Side-chain swaps in an antibody against a dynein light chain

The target is a dynein light chain from a ciliate of the class Oligohymenophorea. The site is a mostly helical surface with adjoining loops, where many charged side chains lie among prolines and aromatic rings.

Target sequence: MDSGSEEEVQIPENTPPYKVRYQDMDTKLVKDVVRKAEELFEKYPLENNVAVELVQWVKNQPQFKIGEGQWQCIIGENFGCSLTFDAKVLVFFDLESNRKSILLFKSG

Starting antibody Fv: VH: EVQLVESGGGLVQPGGSLRLSCAASGYTFNYGAMNWVRQAPGKGLEWVGWIRIGTGRTTYAADFKRRFTFSLDTSKSTAYLQMNSLRAEDTAVYYCAKRLGKDKSTGRMEYVWGQGTLVTVSS VL: DIQMTQSPSSLSASVGDRVTITCSASQDVRNPLNWYQQKPGKAPKVLIYFASLLYSGVPSRFSGSGSGTDFTLTISSLQPEDFATYYCQQTYPDPYTFGQGTKVEIK

The prefixes H: and L: mark the binder's heavy and light chains, and unprefixed residues belong to the target. Numbering runs sequentially along each chain. Every complex here is modelled, so contacts and binding outcomes alike are predictions rather than measurements. Each variant is made from, and compared with, the working design, meaning the best so far.

1. Q: Should I prioritize H:Lys102Arg when choosing which binders to make?
A: No, deprioritize it; predicted binding falls. This CDR-H3 lysine forms a backbone-to-backbone hydrogen bond with Ser97. Arginine keeps the charge and could in principle make the same bond, yet the variant cannot be placed reliably on the target. The contacts do not explain why.

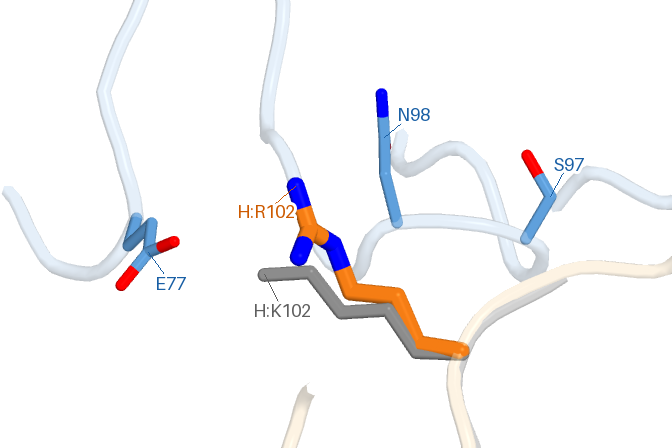
H:Lys102Arg is overlaid on the earlier pose, with the old side chain gray, the new one orange, and target residues Glu77, Ser97 and Asn98 blue. These views use one predicted model apiece and draw its polar contacts as dashes; the description keeps to bonds found in a majority of the models.

2. Q: May I ask whether L:Tyr96Glu is bad news for binding?
A: No, the prediction is good news, and this becomes the working design. The CDR-L3 tyrosine hydrogen-bonds to Lys43, whereas glutamate finds no lasting partner and the binder shifts. H:Gly32 gains a backbone hydrogen bond to Glu38, H:Lys102 bonds to the backbone of Pro45, and H:Met109 settles against Glu42. Some light-chain packing on Glu42, Lys43 and Pro45 is lost. The benefit probably comes from this overall repositioning.

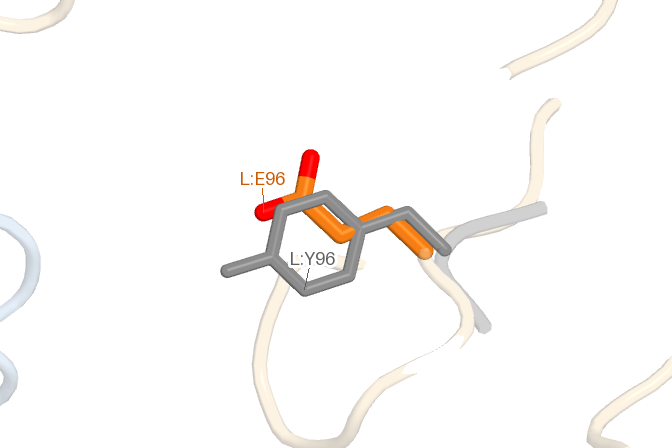
L:Tyr96Glu is shown with the old binder overlaid on the new pose and no target residue near enough to draw.

3. Q: Verdict on H:Lys104Thr?
A: Neutral, as computed, so lysine stays. In CDR-H3 it rests against the target's Arg99, bringing two positive charges together. Threonine makes no consistent contact. Relief from repulsion may roughly cancel the lost packing.

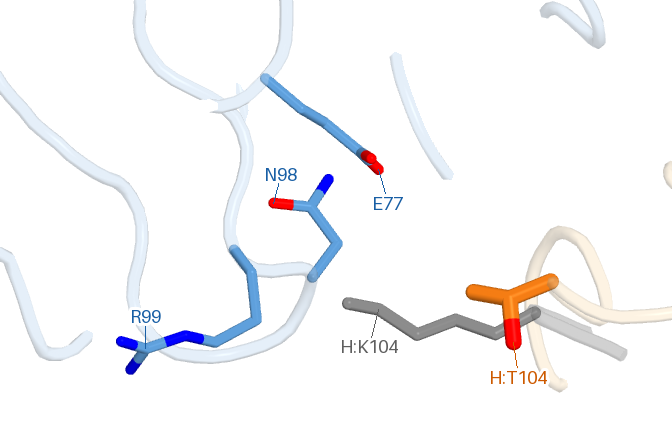
H:Lys104Thr is shown with Glu77, Asn98 and Arg99.

4. Q: If you tried H:Gly32Ser, what outcome would you anticipate?
A: A large decline in predicted binding. This CDR-H1 glycine bonds to Glu38 through its backbone, and with serine no dependable binding arrangement emerges. Perhaps a small polar side chain disturbs that close approach while offering little packing in return.

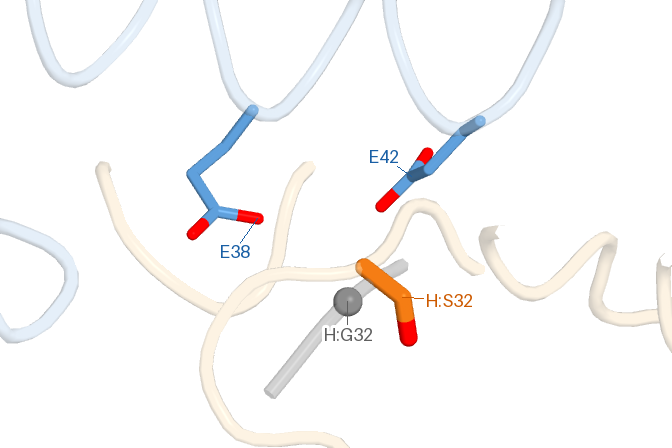
H:Gly32Ser is shown with Glu38 and Glu42.

5. Q: How would you characterise the outcome of H:Gly32Tyr?
A: Improved binding in the model, and the swap is carried forward. Tyrosine keeps the backbone bond to Glu38 and lies against Glu38 and Glu42, whose side chains offer nonpolar carbons beneath their charged tips. H:Tyr31 gains packing and a hydrogen bond with Glu96, and H:Arg99 meets Glu42, although H:Arg52 loses its packing on Glu39. The ring plausibly covers surface that neither glycine nor serine can reach.

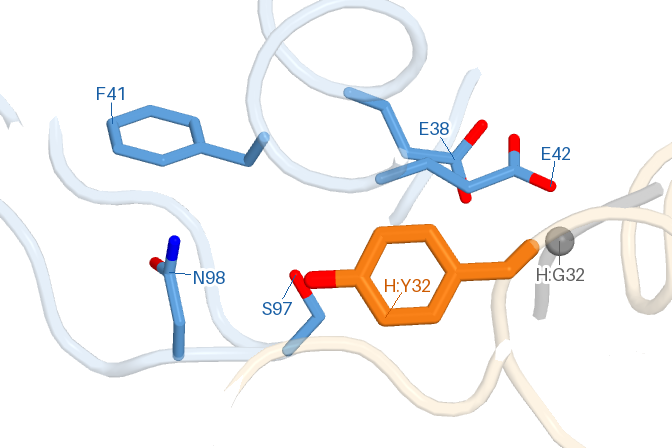
H:Gly32Tyr is shown with Glu38, Phe41, Glu42, Ser97 and Asn98.

6. Q: Does H:Tyr32Glu deserve priority among binders to make?
A: No; predicted binding falls sharply. The ring lying on Glu38 and Glu42 gives way to a carboxylate, and the binder's placement becomes uncertain. Lost packing and repulsion among three acids are the likely causes.

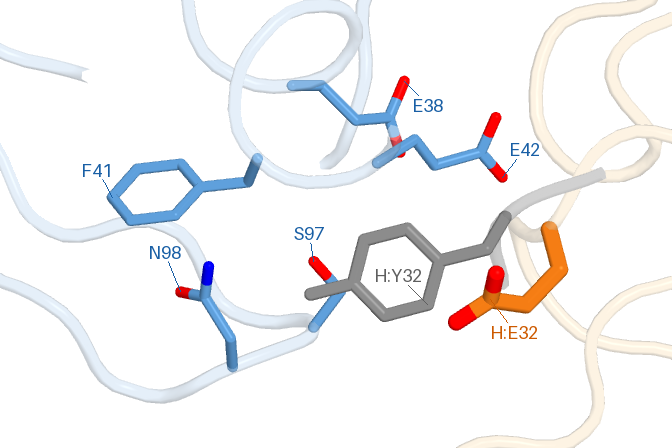
H:Tyr32Glu is shown with Glu38, Phe41, Glu42, Ser97 and Asn98.

7. Q: If you don't mind my asking, is H:Thr55Leu bad news?
A: Yes, very bad news for modelled binding. In the working design, this CDR-H2 threonine nestles against Asn14, Thr15 and Pro16, with a backbone hydrogen bond to Asn14. Leucine yields no trustworthy complex. Longer and lacking a hydroxyl, it may fit this target loop poorly.

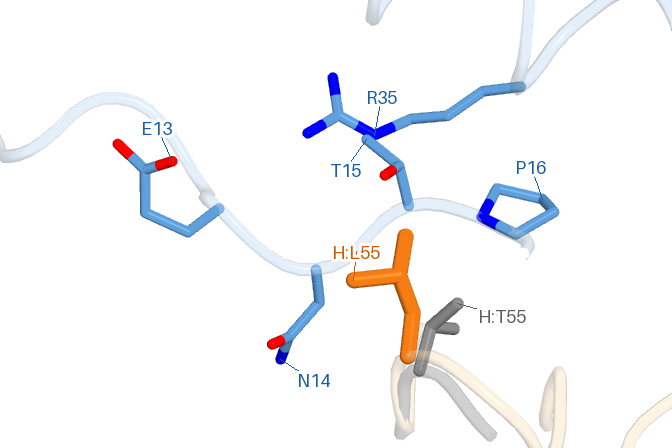
H:Thr55Leu is overlaid on the earlier pose, with Glu13, Asn14, Thr15, Pro16 and Arg35.

8. Q: What is the verdict on H:Tyr32Phe?
A: Detrimental, by prediction. Phenylalanine still covers Glu38 and Glu42 and also touches Phe41, but the backbone bond to Glu38 disappears, as does the bond from H:Tyr31 to Glu96. Since only a hydroxyl is removed, that group may help seat the loop, though it shows no hydrogen bond of its own to the target.

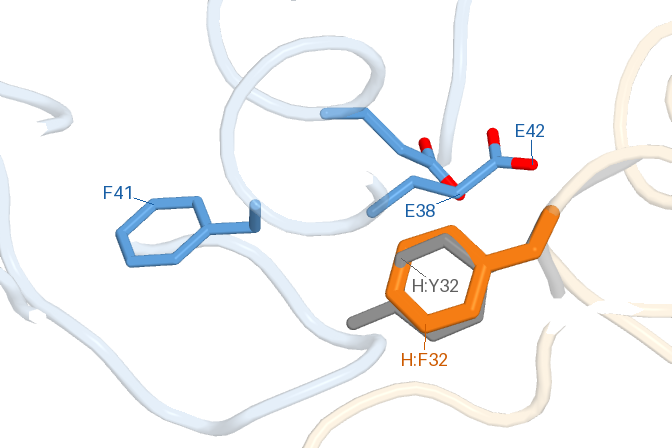
H:Tyr32Phe is shown with the old binder overlaid on the new pose, beside Glu38, Phe41 and Glu42.

9. Q: What would you anticipate from H:Tyr31Asp?
A: A steep decline in computed binding. This CDR-H1 tyrosine spans Pro17, Glu96 and Ser97 and hydrogen-bonds to Glu96. Aspartate holds none of them, probably being too short and repelled by Glu96. The binder moves, costing H:Tyr32 its hold on Glu38 and H:Thr55 its packing on Asn14. New salt bridges, from H:Arg57 to Glu38 and L:Asp94 to Lys43, do not compensate.

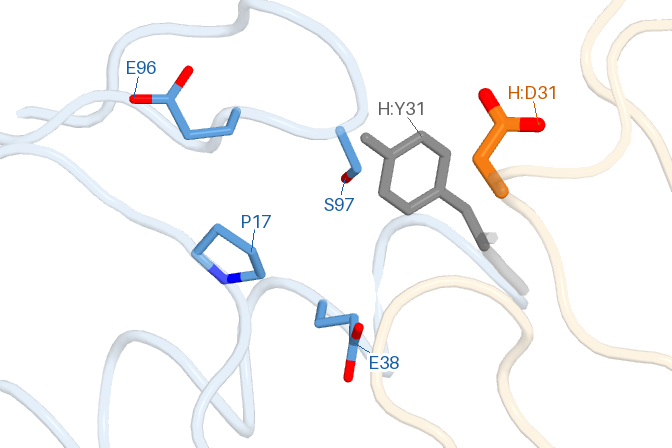
H:Tyr31Asp is shown with Pro17, Glu38, Glu96 and Ser97.

10. Q: How would you describe the outcome of H:Thr55Phe?
A: Severely impaired binding is predicted. Threonine's fit along Asn14, Thr15 and Pro16 gives way to an unresolved complex. Taken with leucine, this suggests that bulky hydrophobic groups do not suit the position.

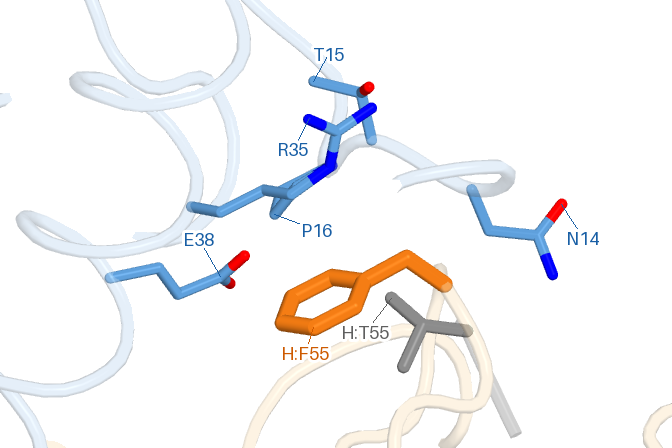
H:Thr55Phe is shown with Asn14, Thr15, Pro16, Arg35 and Glu38.

11. Q: Should I prioritize H:Ala33Gly together with L:Tyr92Trp?
A: No; expected binding drops a long way. The CDR-H1 alanine only grazes Glu42, and the CDR-L3 tyrosine brushes Lys43, Tyr44 and Glu53, yet the variant has no convincing placement. Glycine might loosen its loop, or tryptophan might crowd the interface, but their effects cannot be separated.

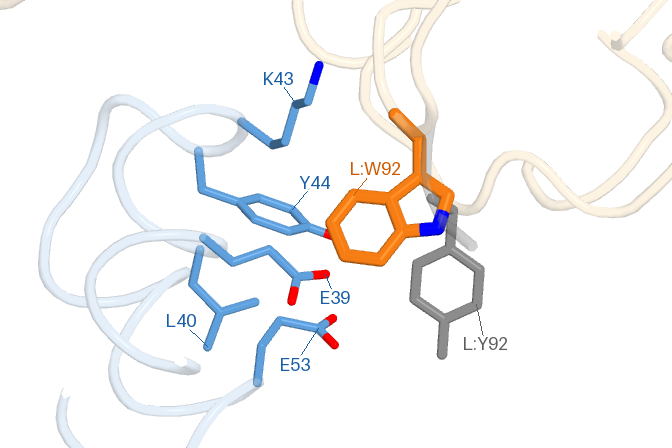
L:Tyr92Trp is shown with Glu39, Leu40, Lys43, Tyr44 and Glu53.

12. Q: May I ask whether H:Thr55Gly with L:Phe50Leu is bad news?
A: Yes, predicted binding is far worse. One swap removes the side chain lying along Asn14 to Pro16, and the other replaces a CDR-L2 ring resting on Tyr44, Pro45 and Asn49. No clear binding mode remains. Lost packing at either place could be responsible.

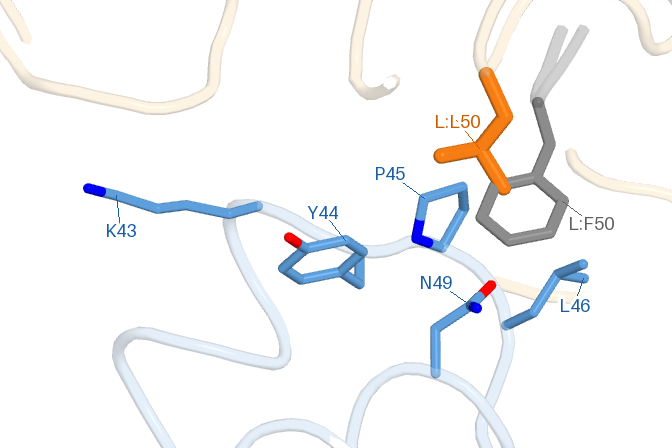
L:Phe50Leu is shown with Lys43, Tyr44, Pro45, Leu46 and Asn49.

13. Q: Verdict on H:Tyr32Asp plus L:Tyr49Leu?
A: Strongly detrimental in the model, which leaves the binder's position in doubt. The framework residue L:Tyr49 only skims Pro45, while H:Tyr32 sits firmly on Glu38 and Glu42. The earlier glutamate result makes aspartate the likelier culprit, although this pair cannot establish that.

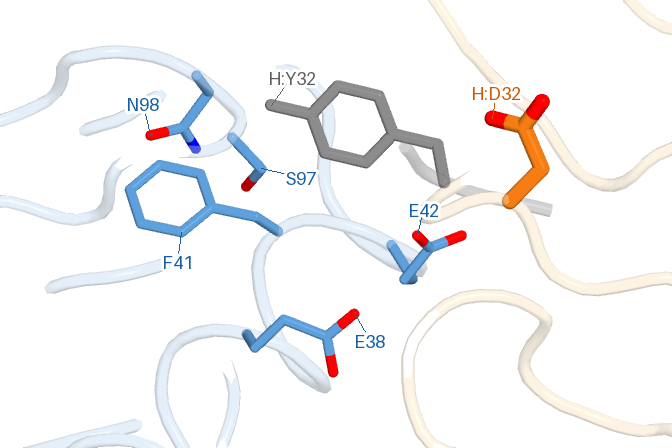
H:Tyr32Asp is shown with Glu38, Phe41, Glu42, Ser97 and Asn98.

14. Q: If you tried H:Arg57Phe with L:Thr91Val, what would you expect?
A: An improvement in predicted binding, and both swaps join the working design. In CDR-H2, phenylalanine keeps arginine's packing against Arg35 without the like charge. In CDR-L3, valine keeps threonine's backbone bond to Lys43 and adds packing against it. H:Arg52 regains Glu39, though it nears the positive Lys43, and L:Tyr49 closes onto Pro45. Less repulsion and more nonpolar contact may both help, but neither swap is tested alone.

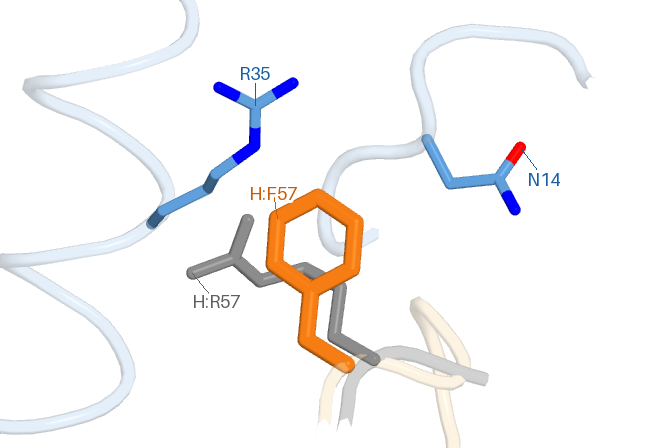
H:Arg57Phe is shown with Asn14 and Arg35.

15. Q: How would you characterise H:Tyr32Asp on its own?
A: Greatly impaired binding, as computed. The tyrosine now touches Glu38, Phe41, Glu42 and Ser97 and retains its backbone bond to Glu38. With aspartate, the model settles on no reliable complex. This swap is therefore damaging by itself, probably because it trades a well-packed ring for an acid among acids.

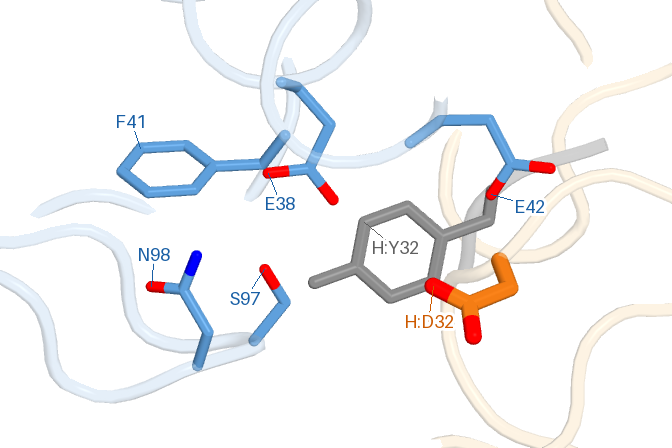
H:Tyr32Asp is shown beside Glu38, Phe41, Glu42, Ser97 and Asn98.

The best design overall carries H:Gly32Tyr, H:Arg57Phe, L:Thr91Val and L:Tyr96Glu. It is predicted to bind far better than the start, and its interface is modelled with confidence.

Final sequence: VH: EVQLVESGGGLVQPGGSLRLSCAASGYTFNYYAMNWVRQAPGKGLEWVGWIRIGTGFTTYAADFKRRFTFSLDTSKSTAYLQMNSLRAEDTAVYYCAKRLGKDKSTGRMEYVWGQGTLVTVSS VL: DIQMTQSPSSLSASVGDRVTITCSASQDVRNPLNWYQQKPGKAPKVLIYFASLLYSGVPSRFSGSGSGTDFTLTISSLQPEDFATYYCQQVYPDPETFGQGTKVEIK

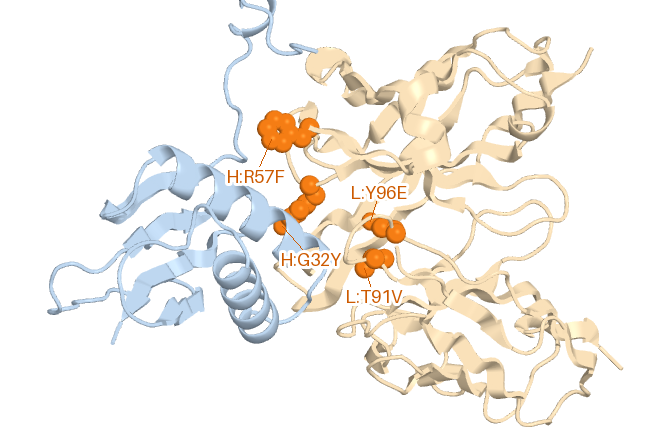
The final complex has the target pale blue, the binder pale orange, and side chains that differ from the start as orange spheres.

What does this target want from a binder? The predictions favor tyrosines in CDR-H1, with H:Tyr31 on Pro17, Glu96 and Ser97, and H:Tyr32 across Glu38, Phe41 and Glu42. They favor the compact H:Thr55 beside Asn14 to Pro16 and, as a pair, the nonpolar H:Phe57 on Arg35 and L:Val91 on Lys43.

In the final model, L:Phe50 and other hydrophobic side chains gather around Tyr44 and Pro45. Opposite charges complete the interface: H:Arg52 and H:Arg99 pair with Glu42, L:Arg30 with Glu53, and L:Asp94 and the initially unpartnered L:Glu96 with Lys43.

The predictions argue against acids in place of either CDR-H1 tyrosine, serine or phenylalanine at H:32, bulky hydrophobic groups at H:55, and even the conservative arginine at H:102.